# Changing a nanobody against ribosomal protein uS17

The target is bacterial small ribosomal subunit protein uS17: MAEPNPPHSQIPPPVPAAYTRGSRKTRTGEVISSSMNKTIVVRTVTRVPHPKFGKIVSQMKKFYVHDEANKAKTGDTVRIMETRPLSKLKRWRLVEIIQK

The starting nanobody, numbered sequentially rather than by an antibody scheme: QVQLVESGGGLAKPGGSLRLSCVATGTIVRKYNMGWYRQAPGKDRELVAEILRSGRIAYADSVKGRFTISRDDAKNAVYLQMSDLKSEDTAVYYCNIDNLFGDEDYPDSFEYWGQGTRVTVSS

Folding the sequences together gives this model.
Amino acid sequence: MAEPNPPHSQIPPPVPAAYTRGSRKTRTGEVISSSMNKTIVVRTVTRVPHPKFGKIVSQMKKFYVHDEANKAKTGDTVRIMETRPLSKLKRWRLVEIIQK
Amino acid sequence: QVQLVESGGGLAKPGGSLRLSCVATGTIVRKYNMGWYRQAPGKDRELVAEILRSGRIAYADSVKGRFTISRDDAKNAVYLQMSDLKSEDTAVYYCNIDNLFGDEDYPDSFEYWGQGTRVTVSS
């Protein structure tokens, strides 16, 4: 019953500008460390065209990600979302575990 | 090109201390993120400590207050001072260098690992 309805033209309440179209980035990646309380390290890999040479290369990034419930473990595939800084290192939070 | 040479592992008694060293060649440690990971028998490799090029530092919860990571630009090295060692610290410790943190669009991302240095804490 808490499932959201399909999108339609209802007028939502005002939201801060940071929550309008596409203001929060999401990424999918693998947990490479869960050794910190309420924090996981996630690595993402994307394949992108090299801007100067044109061939496809792998682009890797690491993120410190907030996991309030300590749900995720090393090896999990997760979805993460950009958030306000939670600490000096954490600007991402765990949204869901896609694959354990 | 890039090589990471680890040293300082060995056997320690509980409560003892060890200092791990990782000297880099073919790169400049201050330009990148450097850290220590460990893998205990039968467990996944996990972050122990990391110092980002910005100077920001992260520690695994189990080592906070006992381990200290530091960087020496003149020697092109990163260190892990381990104090109050416990049997659960027994693992192979790996030095790591990468350019993976941040929002930078590096099409040529890289990371390198050392071969590891074994630390054994006998009970």

All structures and binding outcomes here are computer predictions, not measurements.

## Trial 1: D105E

D105E lengthens an acidic side chain in CDR3, and computed binding falls sharply. D105 only grazes the target's Q59 and K61, yet the variant cannot be placed reliably on the target. Such light contacts do not explain the loss. The starting design remains the parent sequence, the best so far and the basis for the next change.

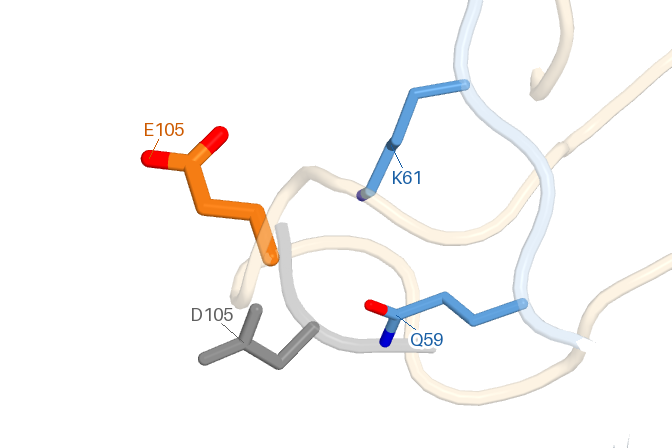
D105E near target Q59 and K61, with the variant laid onto the earlier pose, the old side chain gray, the new one orange and target residues blue. Only one of the repeated predictions is pictured each time, with dashes for its possible hydrogen bonds; the text follows the consensus of the predictions, so the two can differ.

## Trial 2: Y106S

Y106S, also in CDR3, is expected to help. Tyrosine and serine both hydrogen-bond to the target's Q59 through their backbone, so this contact does not need the ring. Elsewhere, framework L47 gains contact with the target's M36. The smaller residue may let the binder settle more comfortably. Y106S enters the parent sequence.

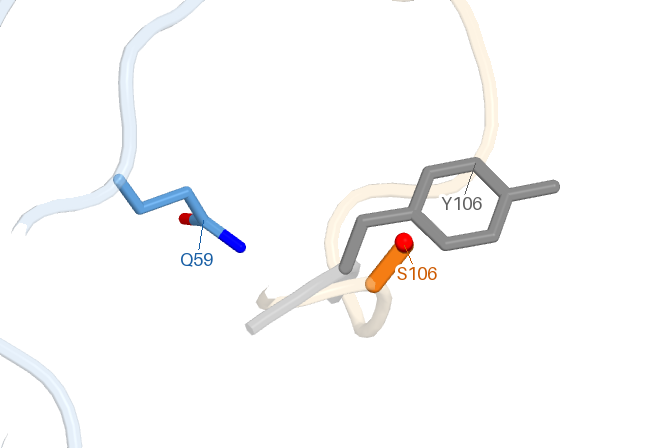
Y106S with target Q59.

## Trial 3: I57L, Y59A, P107H, F110L

Combining I57L and Y59A in CDR2 with P107H and F110L in CDR3 is expected to hurt badly. In the parent sequence, I57 and Y59 brush the target's L89 and M36 respectively, P107 rests against its H50 and P51, and F110 has no consistent contact. The variant has no dependable pose. Losing the rigid proline could disturb the loop, but no single change can be blamed, and none is kept.

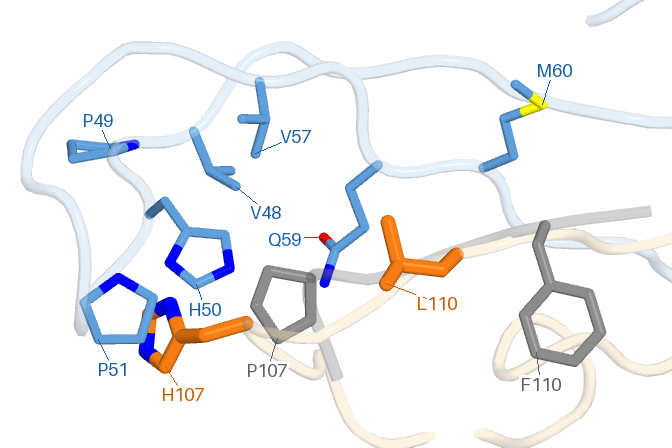
P107H and F110L with target V48, P49, H50, P51, V57, Q59 and M60.

## Trial 4: S109M

With S109M in CDR3, computed binding goes down. Serine lies against the target's M60 and hydrogen-bonds to its backbone, whereas methionine only skims the target's Q59, M60 and K61. The missing hydroxyl is a likely cause, and S109 stays.

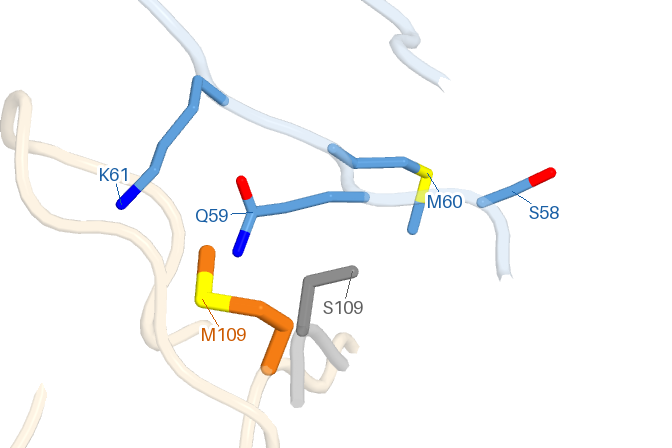
S109M with target S58, Q59, M60 and K61.

## Trial 5: R30S, R56F, D98S, E111D

R30S in CDR1, R56F in CDR2, and D98S and E111D in CDR3 together send computed binding far down. Position 30 has no lasting target contact either way. F56 retains the arginine's contact with the target's L89 and adds K88. S98 gives up a salt bridge to the target's K62, while D111 keeps one to R43 and also meets M60.

Framework E46 loses hydrogen bonds to the target's S33, T74 and S34 backbone, although it and binder S109 gain other contacts. The lost polar bonds may outweigh those gains, but the changes cannot be judged separately here. All are dropped.

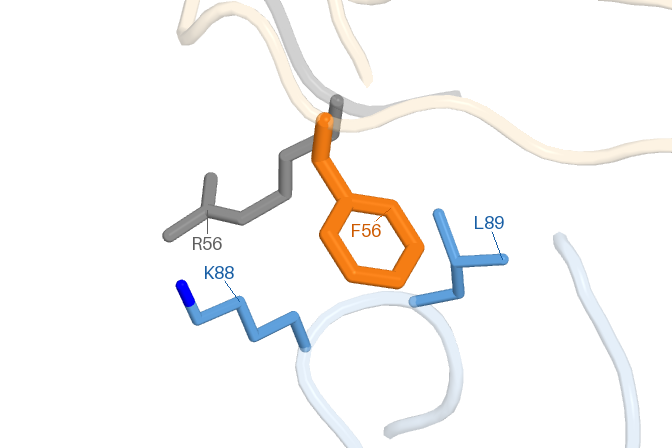
R56F with target K88 and L89.

## Trial 6: L100R

L100R in CDR3 is expected to hurt greatly. Leucine nestles against the target's M60, K61 and K62, and its backbone hydrogen-bonds to that of K62. With arginine, the model finds no convincing placement. A long, positive side chain probably fits poorly beside these lysines, so L100 stays.

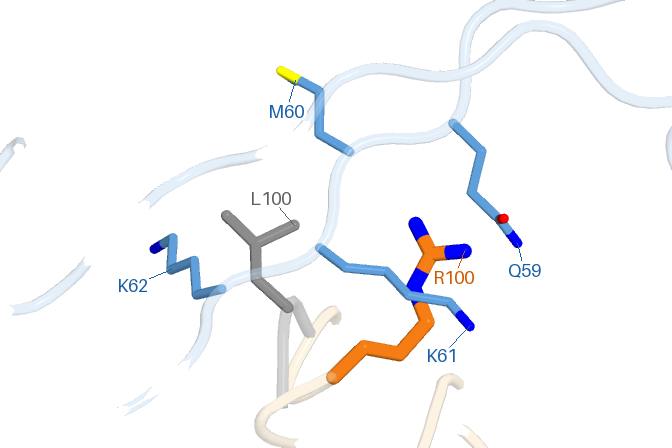
L100R with target Q59, M60, K61 and K62.

## Trial 7: E50F, L100W, P107N, D108Q

Computed binding drops steeply when E50F in CDR2 joins L100W, P107N and D108Q in CDR3. E50 had a salt bridge to the target's K62 and a hydrogen bond to Y64, and a phenylalanine side chain can make neither. Tryptophan adds bulk where L100 sat along target residues 60–62, while P107 and, faintly, D108 had touched the target's H50. No reliable pose remains to show which change matters most, and the set is discarded.

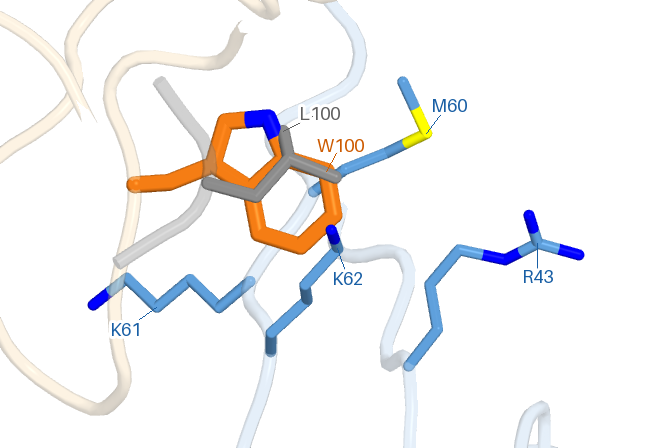
L100W with target R43, M60, K61 and K62.

## Trial 8: E111D

On its own, E111D is expected to hurt severely. E111 forms a salt bridge with the target's R43, and shortening it leaves the binder's placement uncertain. Lost reach is a tempting explanation, but D111 makes that same bridge in trial 5, so the contacts leave the cause open. E111 stays.

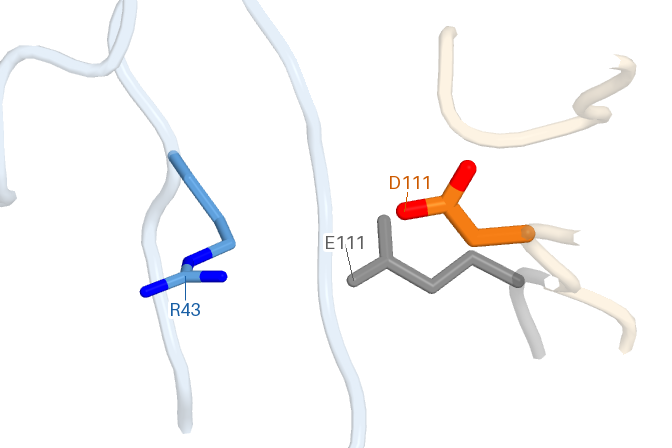
E111D with target R43.

## Trial 9: Y59W

Computed binding goes up with Y59W in CDR2. Both rings make only glancing contact with the target's M36. Meanwhile, framework L47 loses its contact with that methionine, and framework D61 loses a hydrogen bond to the backbone of target N37. The contacts do not account for the gain. Y59W joins Y106S in the parent sequence.

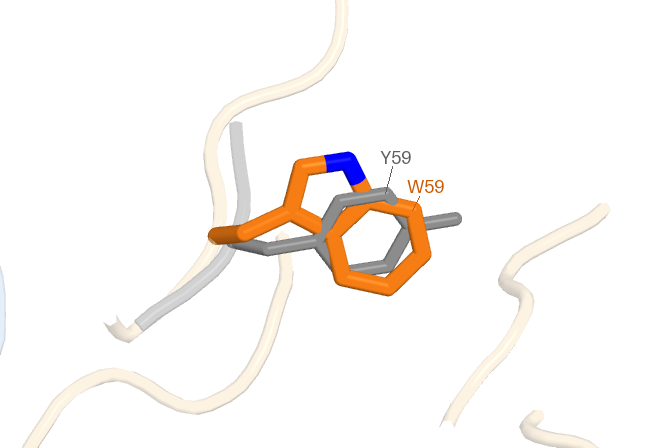
Y59W, with the old binder laid onto the new pose and no target residue close enough to draw.

## Trial 10: I57T

I57T makes a CDR2 side chain smaller and more polar, and computed binding plunges. Either residue just grazes the target's L89. The differences appear in CDR3, where F101 loses contact with the target's F63 and G102 gains a backbone hydrogen bond with K62. Isoleucine may support the binder's shape and so act indirectly. It is retained.

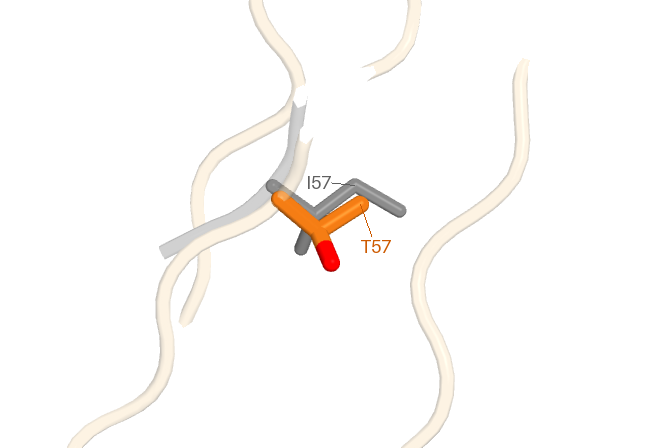
I57T, with no target residue close enough to draw.

## Trial 11: E50D, D98N, E104D, D105G

E50D in CDR2, together with D98N, E104D and D105G in CDR3, is expected to help. D50 keeps the hydrogen bond to the target's Y64 and now also lies against it. Positions 50 and 98 both lose their salt bridges to the target's K62, but binder E111 switches to that lysine from R43. D104 begins to brush the target's K61, and G105 loses the aspartate's faint contacts.

Binder F101 also reaches the target's V41, and L47 regains M36. Better nonpolar packing, with K62 still paired, may explain the gain, though no change can be credited alone. All four enter the parent sequence.

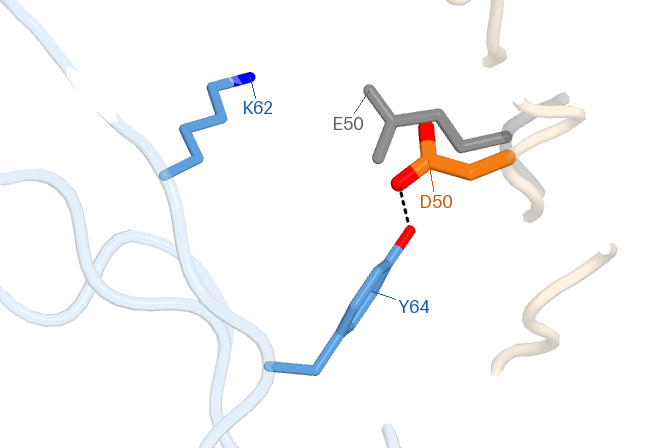
E50D with target K62 and Y64.

## Trial 12: S109L

S109L is expected to hurt. Leucine leans against the target's Q59 and K61 but gives up serine's contact with M60, including the hydrogen bond to its backbone. As with methionine, a larger nonpolar group seems a poor trade for the hydroxyl. S109 stays.

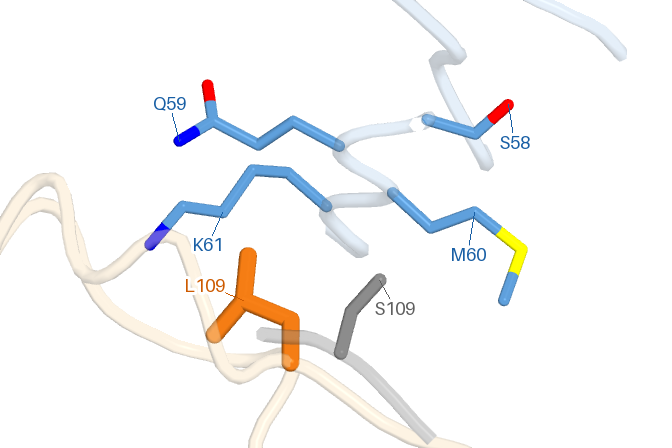
S109L with target S58, Q59, M60 and K61.

## Trial 13: G102D

G102D in CDR3 leaves computed binding about level. Both residues hydrogen-bond to the target's K61 through their backbone, and the added acid finds no salt bridge. Binder D108 gains a hydrogen bond to the target's H50 without evident benefit. The parent sequence is unchanged.

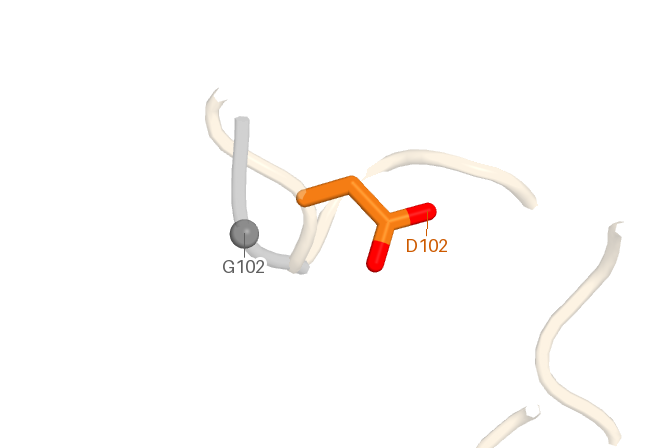
G102D, with no target residue close enough to draw.

## Trial 14: G102R

The opposite charge, G102R, is also expected to make little difference. Arginine trades glycine's bond to the target's K61 for one to the M60 backbone. The backbones of binder D104 and G105 now bond to the target's K61 and Q59 respectively, and D108 again bonds to H50. The loop appears able to rearrange around either charge. G102 stays.

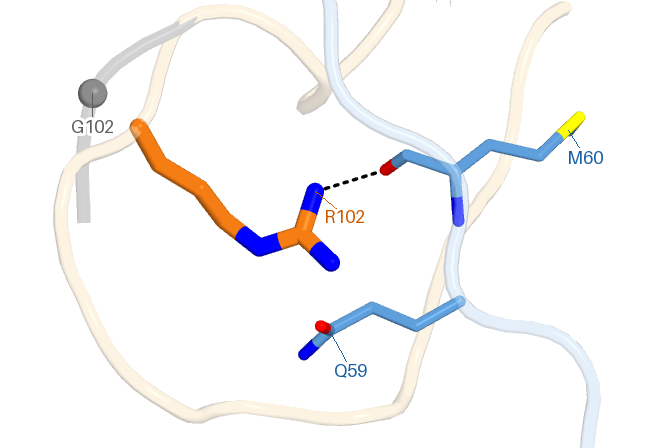
G102R with target Q59 and M60.

## Trial 15: S109T

Computed binding holds steady with S109T. Threonine packs less against the target's M60 but preserves the hydrogen bond to its backbone, and binder D108 bonds to the target's H50. Set beside methionine and leucine, this suggests that a small side chain with a hydroxyl is what suits position 109. The change is not carried forward.

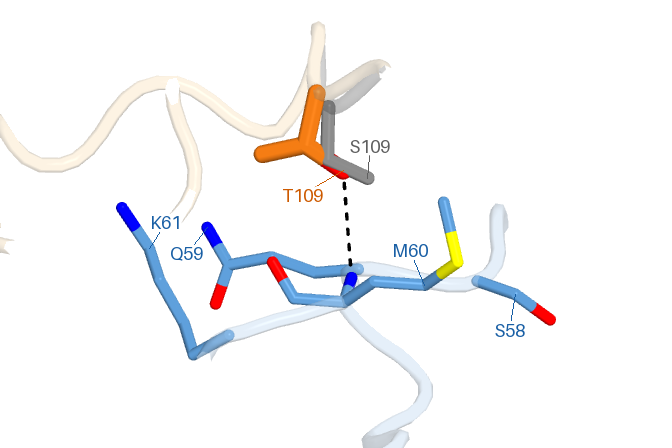
S109T with target S58, Q59, M60 and K61.

## Trial 16: L100F

L100F brings computed binding down by a wide margin. The ring still lies along the target's M60, K61 and K62, but the backbone hydrogen bond with K62 disappears. Binder F101 loses the target's V41 and F63, and A58 loses M36. New contacts from binder Y37 and D50 to the target's K62, and from L52 to L89, evidently do not compensate.

Together with the arginine and tryptophan variants, this suggests that side chains larger than leucine unseat this stretch of CDR3. L100 stays.

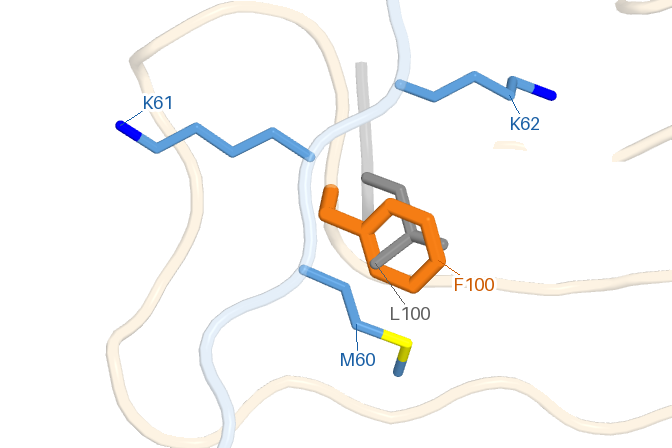
L100F with target M60, K61 and K62.

## Trial 17: D108E

D108E in CDR3 is expected to be roughly neutral. The longer acid turns a faint touch on the target's H50 into a hydrogen bond, and binder D104 gains a salt bridge to K61. These polar contacts may do little more than replace interactions with water. The change is not kept.

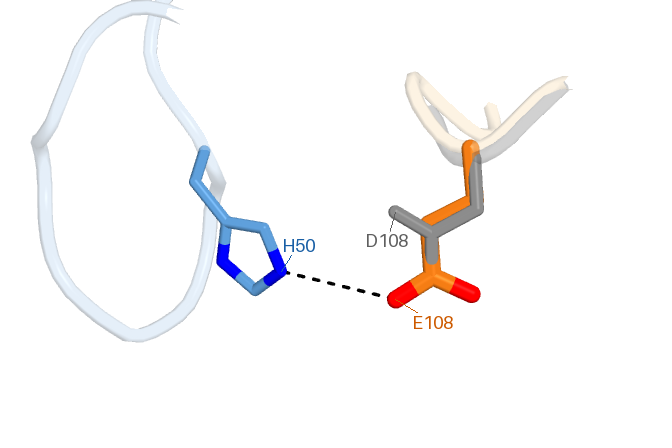
D108E with target H50.

## The resulting design

The best design comes from trial 11 and carries E50D, Y59W, D98N, E104D, D105G and Y106S. Its computed binding is far above that of the start, and its interface is predicted with confidence.

Its sequence is: QVQLVESGGGLAKPGGSLRLSCVATGTIVRKYNMGWYRQAPGKDRELVADILRSGRIAWADSVKGRFTISRDDAKNAVYLQMSDLKSEDTAVYYCNINNLFGDDGSPDSFEYWGQGTRVTVSS

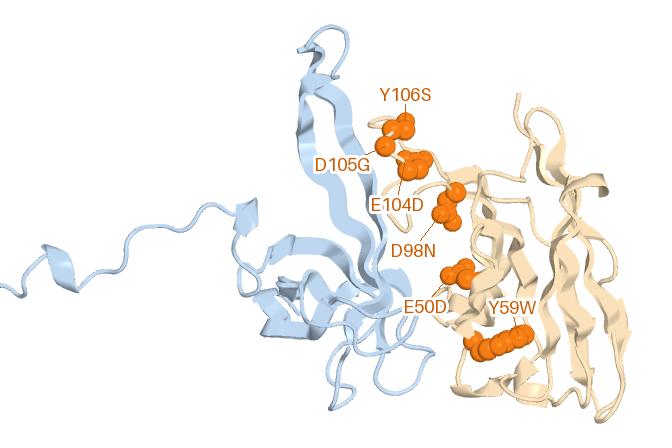
The final complex, with the target pale blue, the binder pale orange and side chains that differ from the start as orange spheres.

## What this target wants

The predictions favor a CDR3 fitted closely to the target's strand from M60 to Y64. Binder position 100 suits leucine, with its backbone bonded to the target's K62, while the aromatic F101 covers V41, K62, F63 and Y64. Position 109 favors serine or threonine, which can bond to the target's M60 backbone. In the best design, binder E111 pairs with the target's K62, D50 bonds to Y64, and P107 rests on P51.

The framework holds another patch, where binder E46 and the backbones of L47 and D61 hydrogen-bond to the target's S33–S35 stretch, with E46 also reaching T74. These residues and F101 are never varied, so their roles are inferred from contacts. Despite little direct contact, the predictions also favor isoleucine over threonine at binder position 57, tryptophan over tyrosine at 59, and serine over tyrosine at 106.

They argue against larger side chains at 100, bulky nonpolar ones at 109, and assuming that a swap between aspartate and glutamate is harmless. Adding charge at 102 or a hydrogen bond from 108 brings no clear predicted gain.